Nanobody variants against a halobacterial HTH domain protein

The target was an HTH domain protein from Halobacteria, possibly a single domain of it.

Target sequence: MRIRRGEFERIRTVLAEADPDEPLTAREILDLLDEHGESFDSAHRVATVLGREADAGPIEVVDGQPYRYRLGEEAR

Starting nanobody, numbered sequentially along the chain: QLQLVESGGGLVQAGGSMRLSCAASGTIRRYYMGWHRQAPGKQRELVAKIFSRSPIYDDSVKGRFTISRDNTKNTVYLQMNSLKVEDTAVYYCAAKRIGNPELGYWGQGTQVTVSS

All structures and binding effects described here were computed rather than measured, and may be mistaken.

Step 1. Arg29→Tyr in CDR1 left predicted binding about the same. The arginine had formed a salt bridge with Asp21 in a target loop, whereas the tyrosine lay against the neighbouring Glu22, and binder Arg30 lost its salt bridge to that glutamate. The new ring contact may have offset the lost charge pairs. The starting sequence remained the working design.

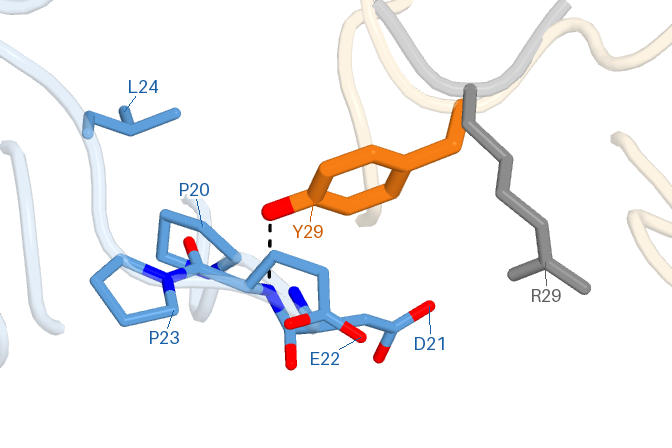
Arg29→Tyr is shown near target Asp21 and Glu22, with the old side chain gray, the new one orange and target residues blue. Throughout, dashed lines are the polar contacts of just the one model drawn; a bond that most other predictions lack is treated as absent in the text.

Step 2. Arg53→Thr in CDR2 ranked lower. Arg53 had rested against target Asp19 and formed a salt bridge with it, while its backbone hydrogen-bonded to that of target Ala18. The variant could not be placed reliably, but a short, neutral threonine would be unable to replace the charge pair, which plausibly explains the decline. Arg53 stayed.

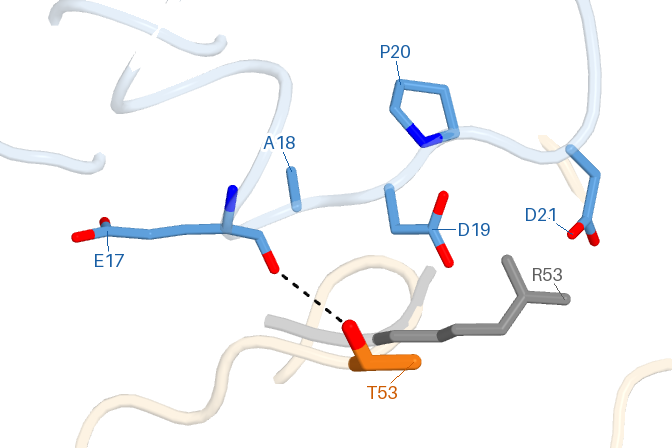
Arg53→Thr is shown beside target Ala18, Asp19 and Pro20.

Step 3. With Arg30→Gln in CDR1, predicted binding was weaker. The arginine had bridged to target Glu22 and Glu28, although it also sat near the positive charge of target Arg68. No dependable model of the new complex emerged. Glutamine probably gave up more attraction than it relieved repulsion, with little to offer in exchange, and it was not kept.

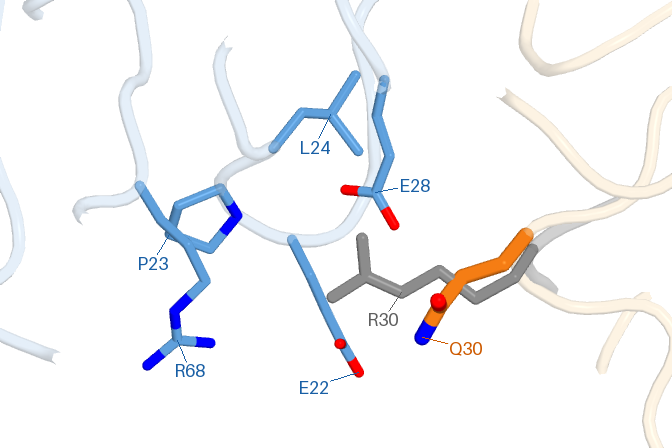
Arg30→Gln is overlaid on the earlier pose, near target Glu22, Glu28 and Arg68.

Step 4. Lys49→Tyr and Phe51→Ile in CDR2, together with Ile98→His and Gly99→Asn in CDR3, ranked far lower. In the working design, Lys49 paired with target Glu35, and Phe51 covered a hydrophobic patch made of target Pro20, Leu24 and Leu32. Binder Ile98 lay against target Glu28 and Leu32, and the Gly99 backbone hydrogen-bonded to target Asp31. The variant's binding geometry was uncertain. Loss of charge pairing and of nonpolar contact could both have contributed, so no single substitution could be blamed. All four were dropped.

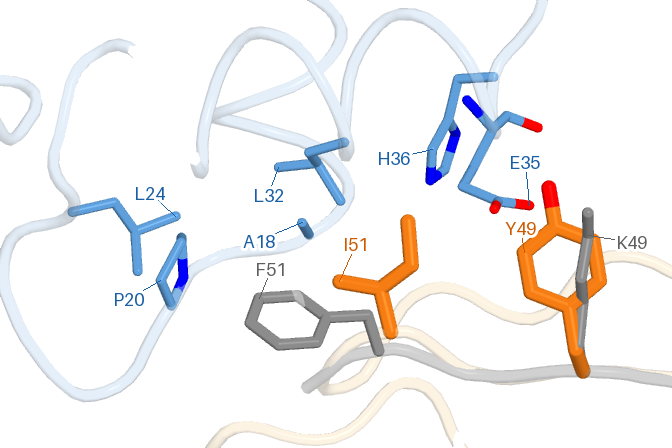
Phe51→Ile and Lys49→Tyr are overlaid on the earlier pose, with target Pro20, Leu24, Leu32 and Glu35.

Step 5. Ser54→Leu in CDR2 improved the modelled interface. Serine had touched target Glu17 and Ala18 and hydrogen-bonded to target His36. Leucine kept the first two contacts and replaced the hydrogen bond with packing against the histidine. A larger nonpolar side chain may have filled the space between these helical residues better, and a hydrogen bond is often worth little where water can supply the same interaction. Leu54 entered the working design.

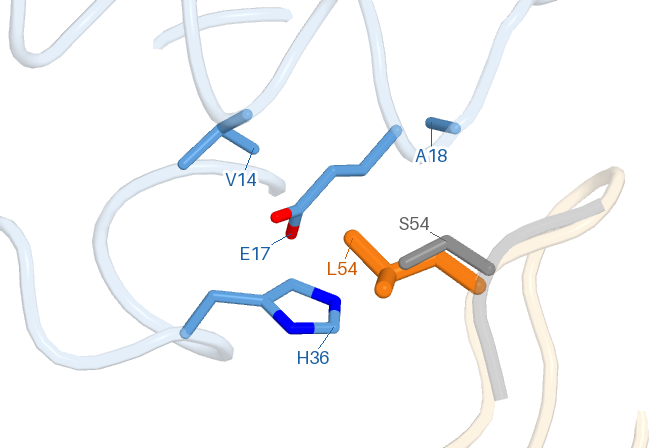
Ser54→Leu is shown among target Val14, Glu17, Ala18 and His36.

Step 6. Leu54→Ala was expected to hurt binding. Alanine still met target Glu17 and Ala18 but no longer reached His36. This supported the inference that leucine's advantage came from its reach, since a small nonpolar group did not match it. The working design kept Leu54.

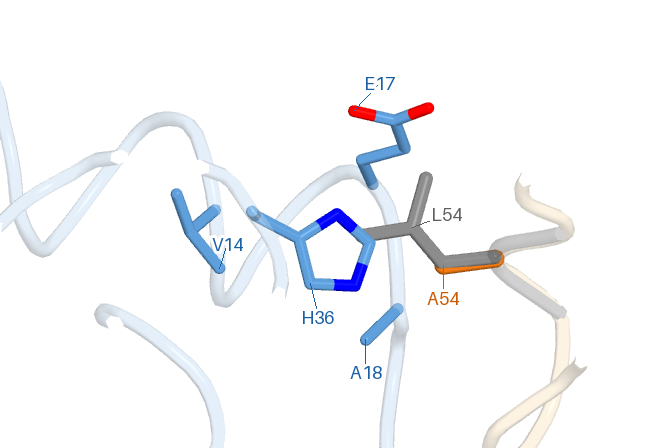
Leu54→Ala is shown with target Glu17, Ala18 and His36.

Step 7. The modelled interface deteriorated sharply with Pro55→His in CDR2. Neither residue made a consistent contact with the target. Nearby, however, binder Phe51 lost contact with target Pro20, while binder Leu54 gained contact with target Leu32. Proline restricts the backbone, so it may have held CDR2 in a shape that presented its neighbours well, an indirect role that a survey of contacts would miss. Pro55 was retained.

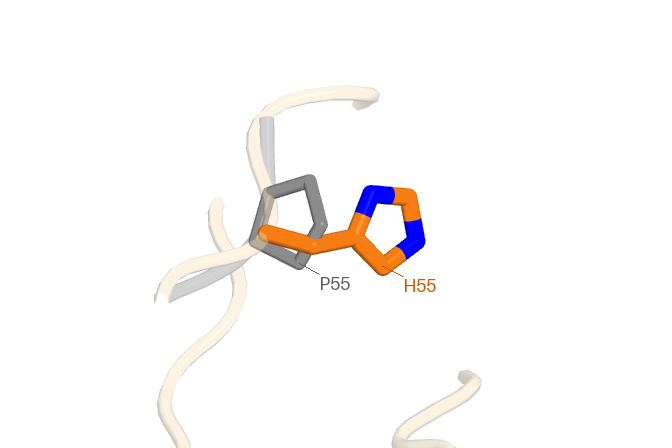
Pro55→His is shown with no target residue close enough to be drawn.

Step 8. Arg30→Lys in CDR1, combined with Ser52→Ile, Leu54→Thr and Ile56→Ser in CDR2, made predicted binding much weaker. Arg30 had held its salt bridges to target Glu22 and Glu28, plus a hydrogen bond to the backbone of target Pro23. Ser52 had hydrogen-bonded to the target backbone at Ala18 and Asp19, and both Leu54 and Ile56 had leaned on target His36. The variant had no trustworthy pose. Crowding by a branched residue at 52 and reduced cover of the histidine were possible causes, but they could not be separated. The working design was unchanged.

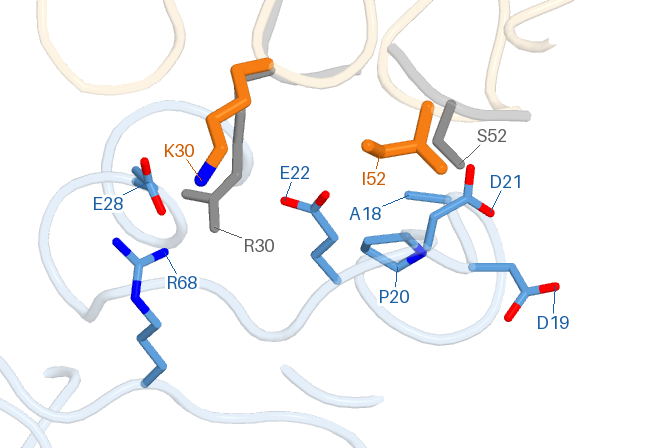
Arg30→Lys and Ser52→Ile are overlaid on the earlier pose, near target Ala18, Asp19, Glu22 and Glu28.

Step 9. A variant carrying Tyr32→Lys in CDR1, Phe51→Arg in CDR2, and Lys96→Glu and Ile98→Leu in CDR3 ranked far lower. Binder Tyr32 had contacted target Leu32 and Glu35 and hydrogen-bonded to His36. Binder Lys96 had paired with target Glu35, and Ile98 had lain along target Glu28, Asp31 and Leu32. With the new complex poorly defined, chemistry suggested two liabilities: a charged arginine where Phe51 had covered the hydrophobic patch, and a glutamate at 96 facing another acid. Neither was tested alone, and none of the substitutions was carried forward.

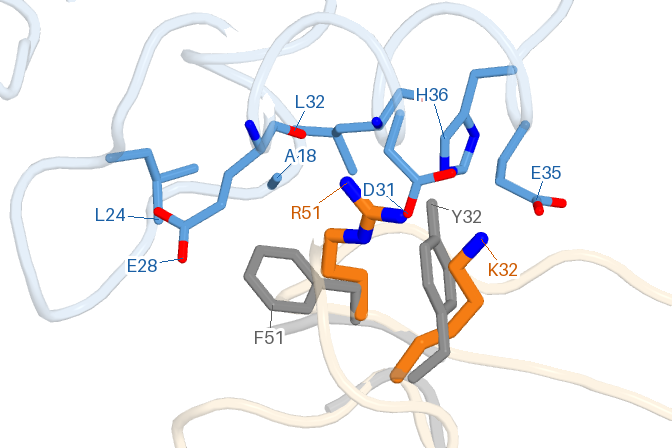
Phe51→Arg and Tyr32→Lys are overlaid on the earlier pose, with target Leu24, Leu32, Glu35 and His36.

Step 10. Ser52→Gly in CDR2 gave stronger predicted binding. The serine's hydrogen bonds to the backbone of target Ala18 and Asp19 disappeared, and glycine only grazed Ala18, so the contacts did not explain the gain. Glycine takes up little room and permits backbone angles that other residues disfavor, which may have let the loop settle more comfortably. The working design now carried Gly52 and Leu54.

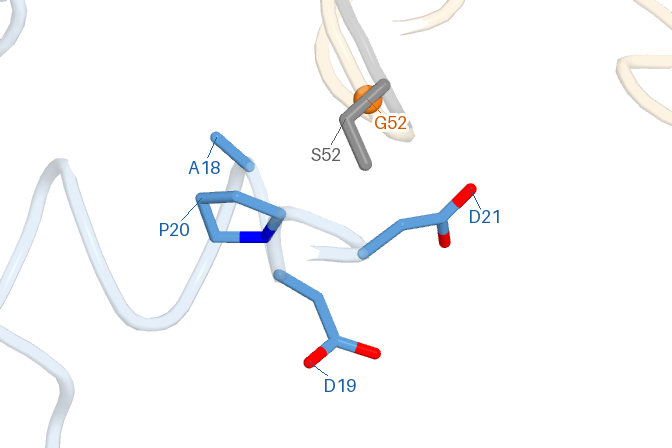
Ser52→Gly is shown beside target Ala18, Asp19, Pro20 and Asp21.

Step 11. Together, Arg29→Lys, Leu54→Ser and the CDR3 substitutions Arg97→Lys and Glu102→Lys were expected to hurt binding considerably. Lys29 only brushed target Asp21 and Glu22, where arginine had made a salt bridge to Asp21. Ser54 kept contact with target Glu17 and Ala18 but not His36. Position 97 lost its faint contact with target Glu28 and Asp31, and position 102 had no stable partner before or after. The loss at 54 agreed with steps 5 and 6, although its share of this decline was unknown. The set was discarded.

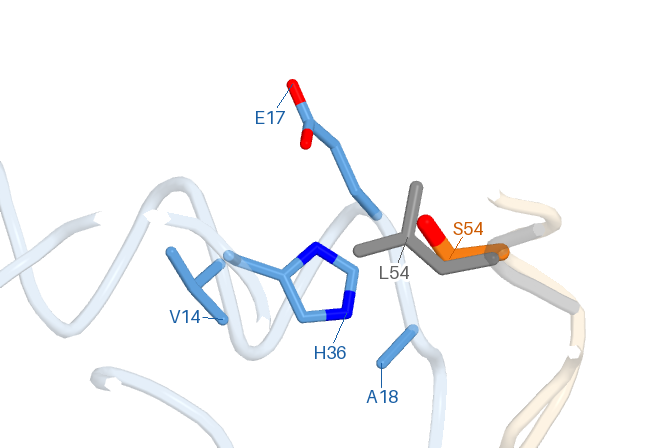
Leu54→Ser is shown with target Val14, Glu17, Ala18 and His36.

Step 12. Predicted binding was much weaker after Arg30→Gln, Tyr32→Ile, Arg53→Gln and Leu54→Ile. The arginines had formed salt bridges with target Glu22 and Asp19, respectively, while Tyr32 and Leu54 had both engaged target His36. The variant could not be positioned with confidence. Gln30 had already ranked lower on its own, as had a different neutral residue at 53, so these two changes were reasonable suspects, though the isoleucines could not be cleared. The working design stayed as it was.

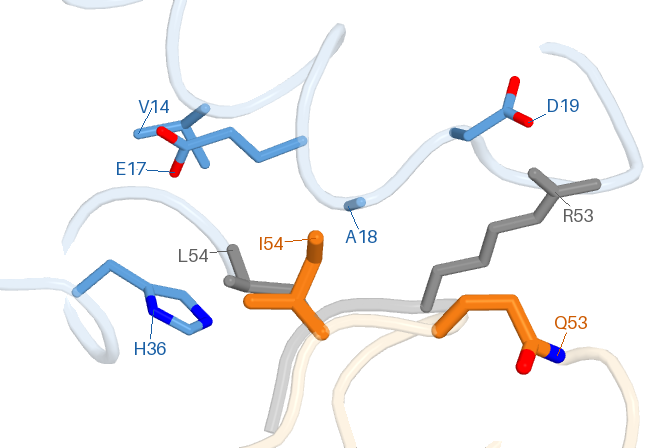
Leu54→Ile and Arg53→Gln are overlaid on the earlier pose, near target Glu17, Ala18, Asp19 and His36.

Step 13. At the same four positions, Arg30→Leu, Tyr32→Val, Arg53→Lys and Leu54→Ala improved the modelled interface. Leu30 rested against target Glu22 in place of the salt bridge and no longer put a positive charge near target Arg68. Binder Arg29 moved its salt bridge from target Asp21 to Glu22 while still touching Asp21. Lys53 preserved both the backbone hydrogen bond to target Ala18 and the charge pair with Asp19. Val32 retained only the contact with target Glu35, and Ala54 lost the one with target His36.

Relieving repulsion while keeping target Asp19 and Glu22 paired may have outweighed the lost packing, but no substitution could be credited individually. Ala54 had ranked lower alone in step 6, so it may simply have been tolerated here. All four entered the working design.

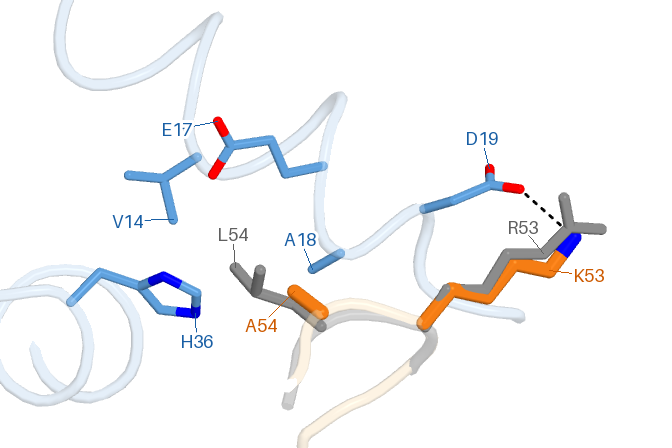
Arg53→Lys and Leu54→Ala are shown with target Glu17, Ala18, Asp19 and His36.

Step 14. Phe51→Tyr ranked lower. The ring still sat on target Pro20, Leu24 and Leu32, so the contacts alone offered no reason. The added hydroxyl may have been costly to strip of water in such nonpolar surroundings. Phe51 was kept.

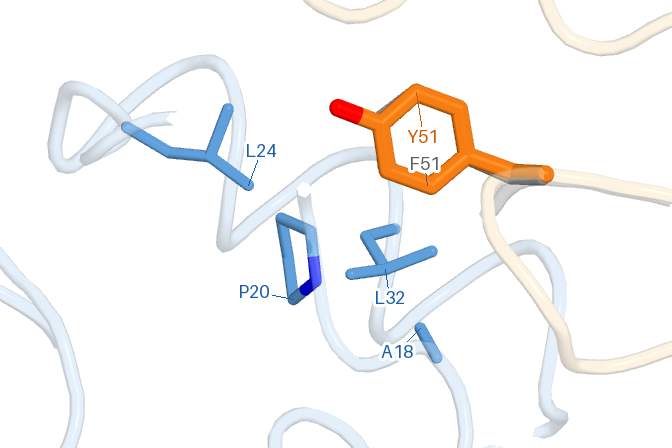
Phe51→Tyr is shown with target Ala18, Pro20, Leu24 and Leu32.

Step 15. Gly99→Tyr in CDR3 greatly weakened predicted binding. Glycine had brought its backbone close enough to hydrogen-bond with Asp31 on a target helix. The variant yielded no reliable arrangement, but a bulky ring might have obstructed that approach, or the loop might have needed glycine's flexibility. Gly99 remained.

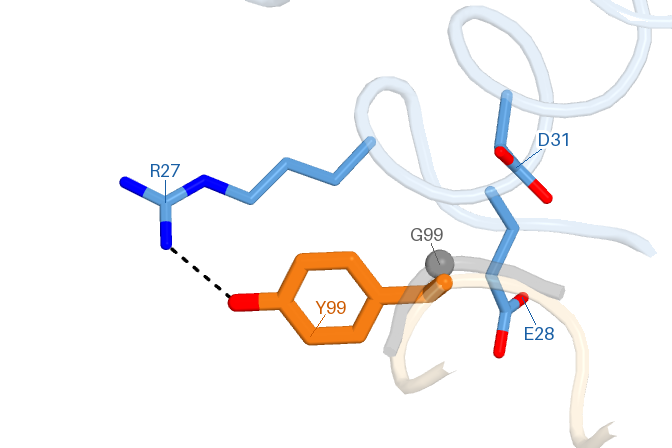
Gly99→Tyr is shown near target Arg27, Glu28 and Asp31.

Step 16. Arg97→Gly in CDR3 left the ranking essentially unchanged. In the working design Arg97 formed a salt bridge with target Glu28, whereas glycine made no lasting contact. The bridge apparently contributed little overall, as is common for charge pairs exposed to water. The substitution was not adopted.

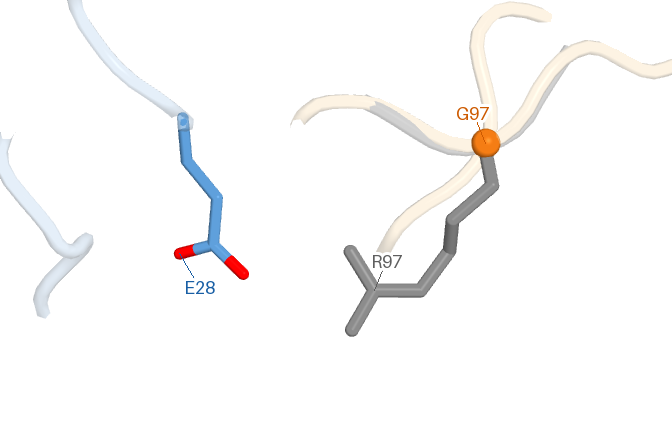
Arg97→Gly is shown with target Glu28.

Step 17. With Phe51→Leu, the modelled interface deteriorated markedly. Leucine kept contact with target Leu32 but left Pro20 and Leu24 for Glu35 and His36. Contacts were also lost across all three binder loops, between Arg29 and target Asp21, Ala54 and target Ala18, and Ile98 and target Asp31. Hydrophobicity alone thus seemed insufficient at 51, where the broad phenyl ring may have helped seat the whole nanobody. Phe51 stayed.

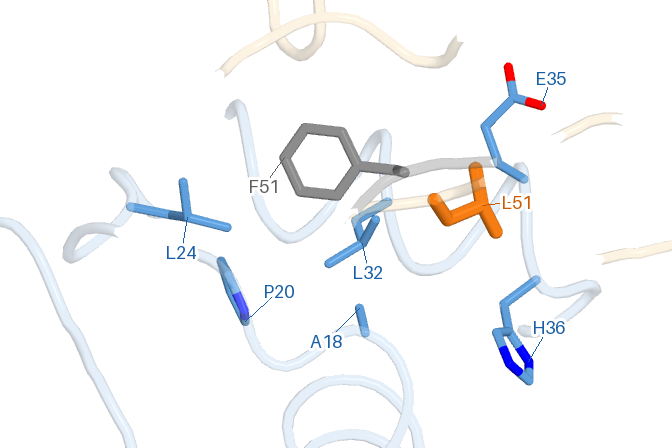
Phe51→Leu is shown among target Pro20, Leu24, Leu32, Glu35 and His36.

The best design overall came from step 13. It ranked far higher than the start, had a confidently predicted interface, and differed from the start by Arg30→Leu, Tyr32→Val, Ser52→Gly, Arg53→Lys and Ser54→Ala.

Final sequence: QLQLVESGGGLVQAGGSMRLSCAASGTIRLYVMGWHRQAPGKQRELVAKIFGKAPIYDDSVKGRFTISRDNTKNTVYLQMNSLKVEDTAVYYCAAKRIGNPELGYWGQGTQVTVSS

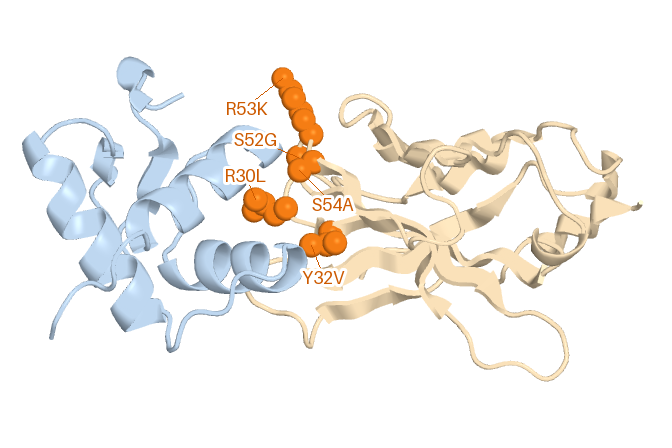
The whole final complex is shown with the target pale blue, the binder pale orange and the side chains that differ from the start as orange spheres.

The predictions favored a binder that covered a small hydrophobic patch and met the surrounding acids with positive charges. Phenylalanine at binder position 51, against target Pro20, Leu24 and Leu32, was the clearest preference. Lysine or arginine at 53 suited target Asp19. The best model also paired binder Lys49 and Lys96 with target Glu35, and set Ile56 against target His36 and Ile98 against target Leu32, although none of these four was varied alone. Framework Asn71, which hydrogen-bonded to target Asp21, was never varied. The arginines at binder positions 29 and 97 appeared replaceable in the backgrounds tested.

Loop shape seemed to matter too, with the predictions favoring binder Gly52, Pro55 and Gly99. Leucine was preferred at 54 in single comparisons, while Leu30, Val32 and Ala54 were supported only as a group with Lys53. The changes to avoid, by these predictions, were a smaller or more polar residue at 51, a neutral polar residue at 53, glutamine at 30, histidine in place of Pro55 and a bulky side chain at 99.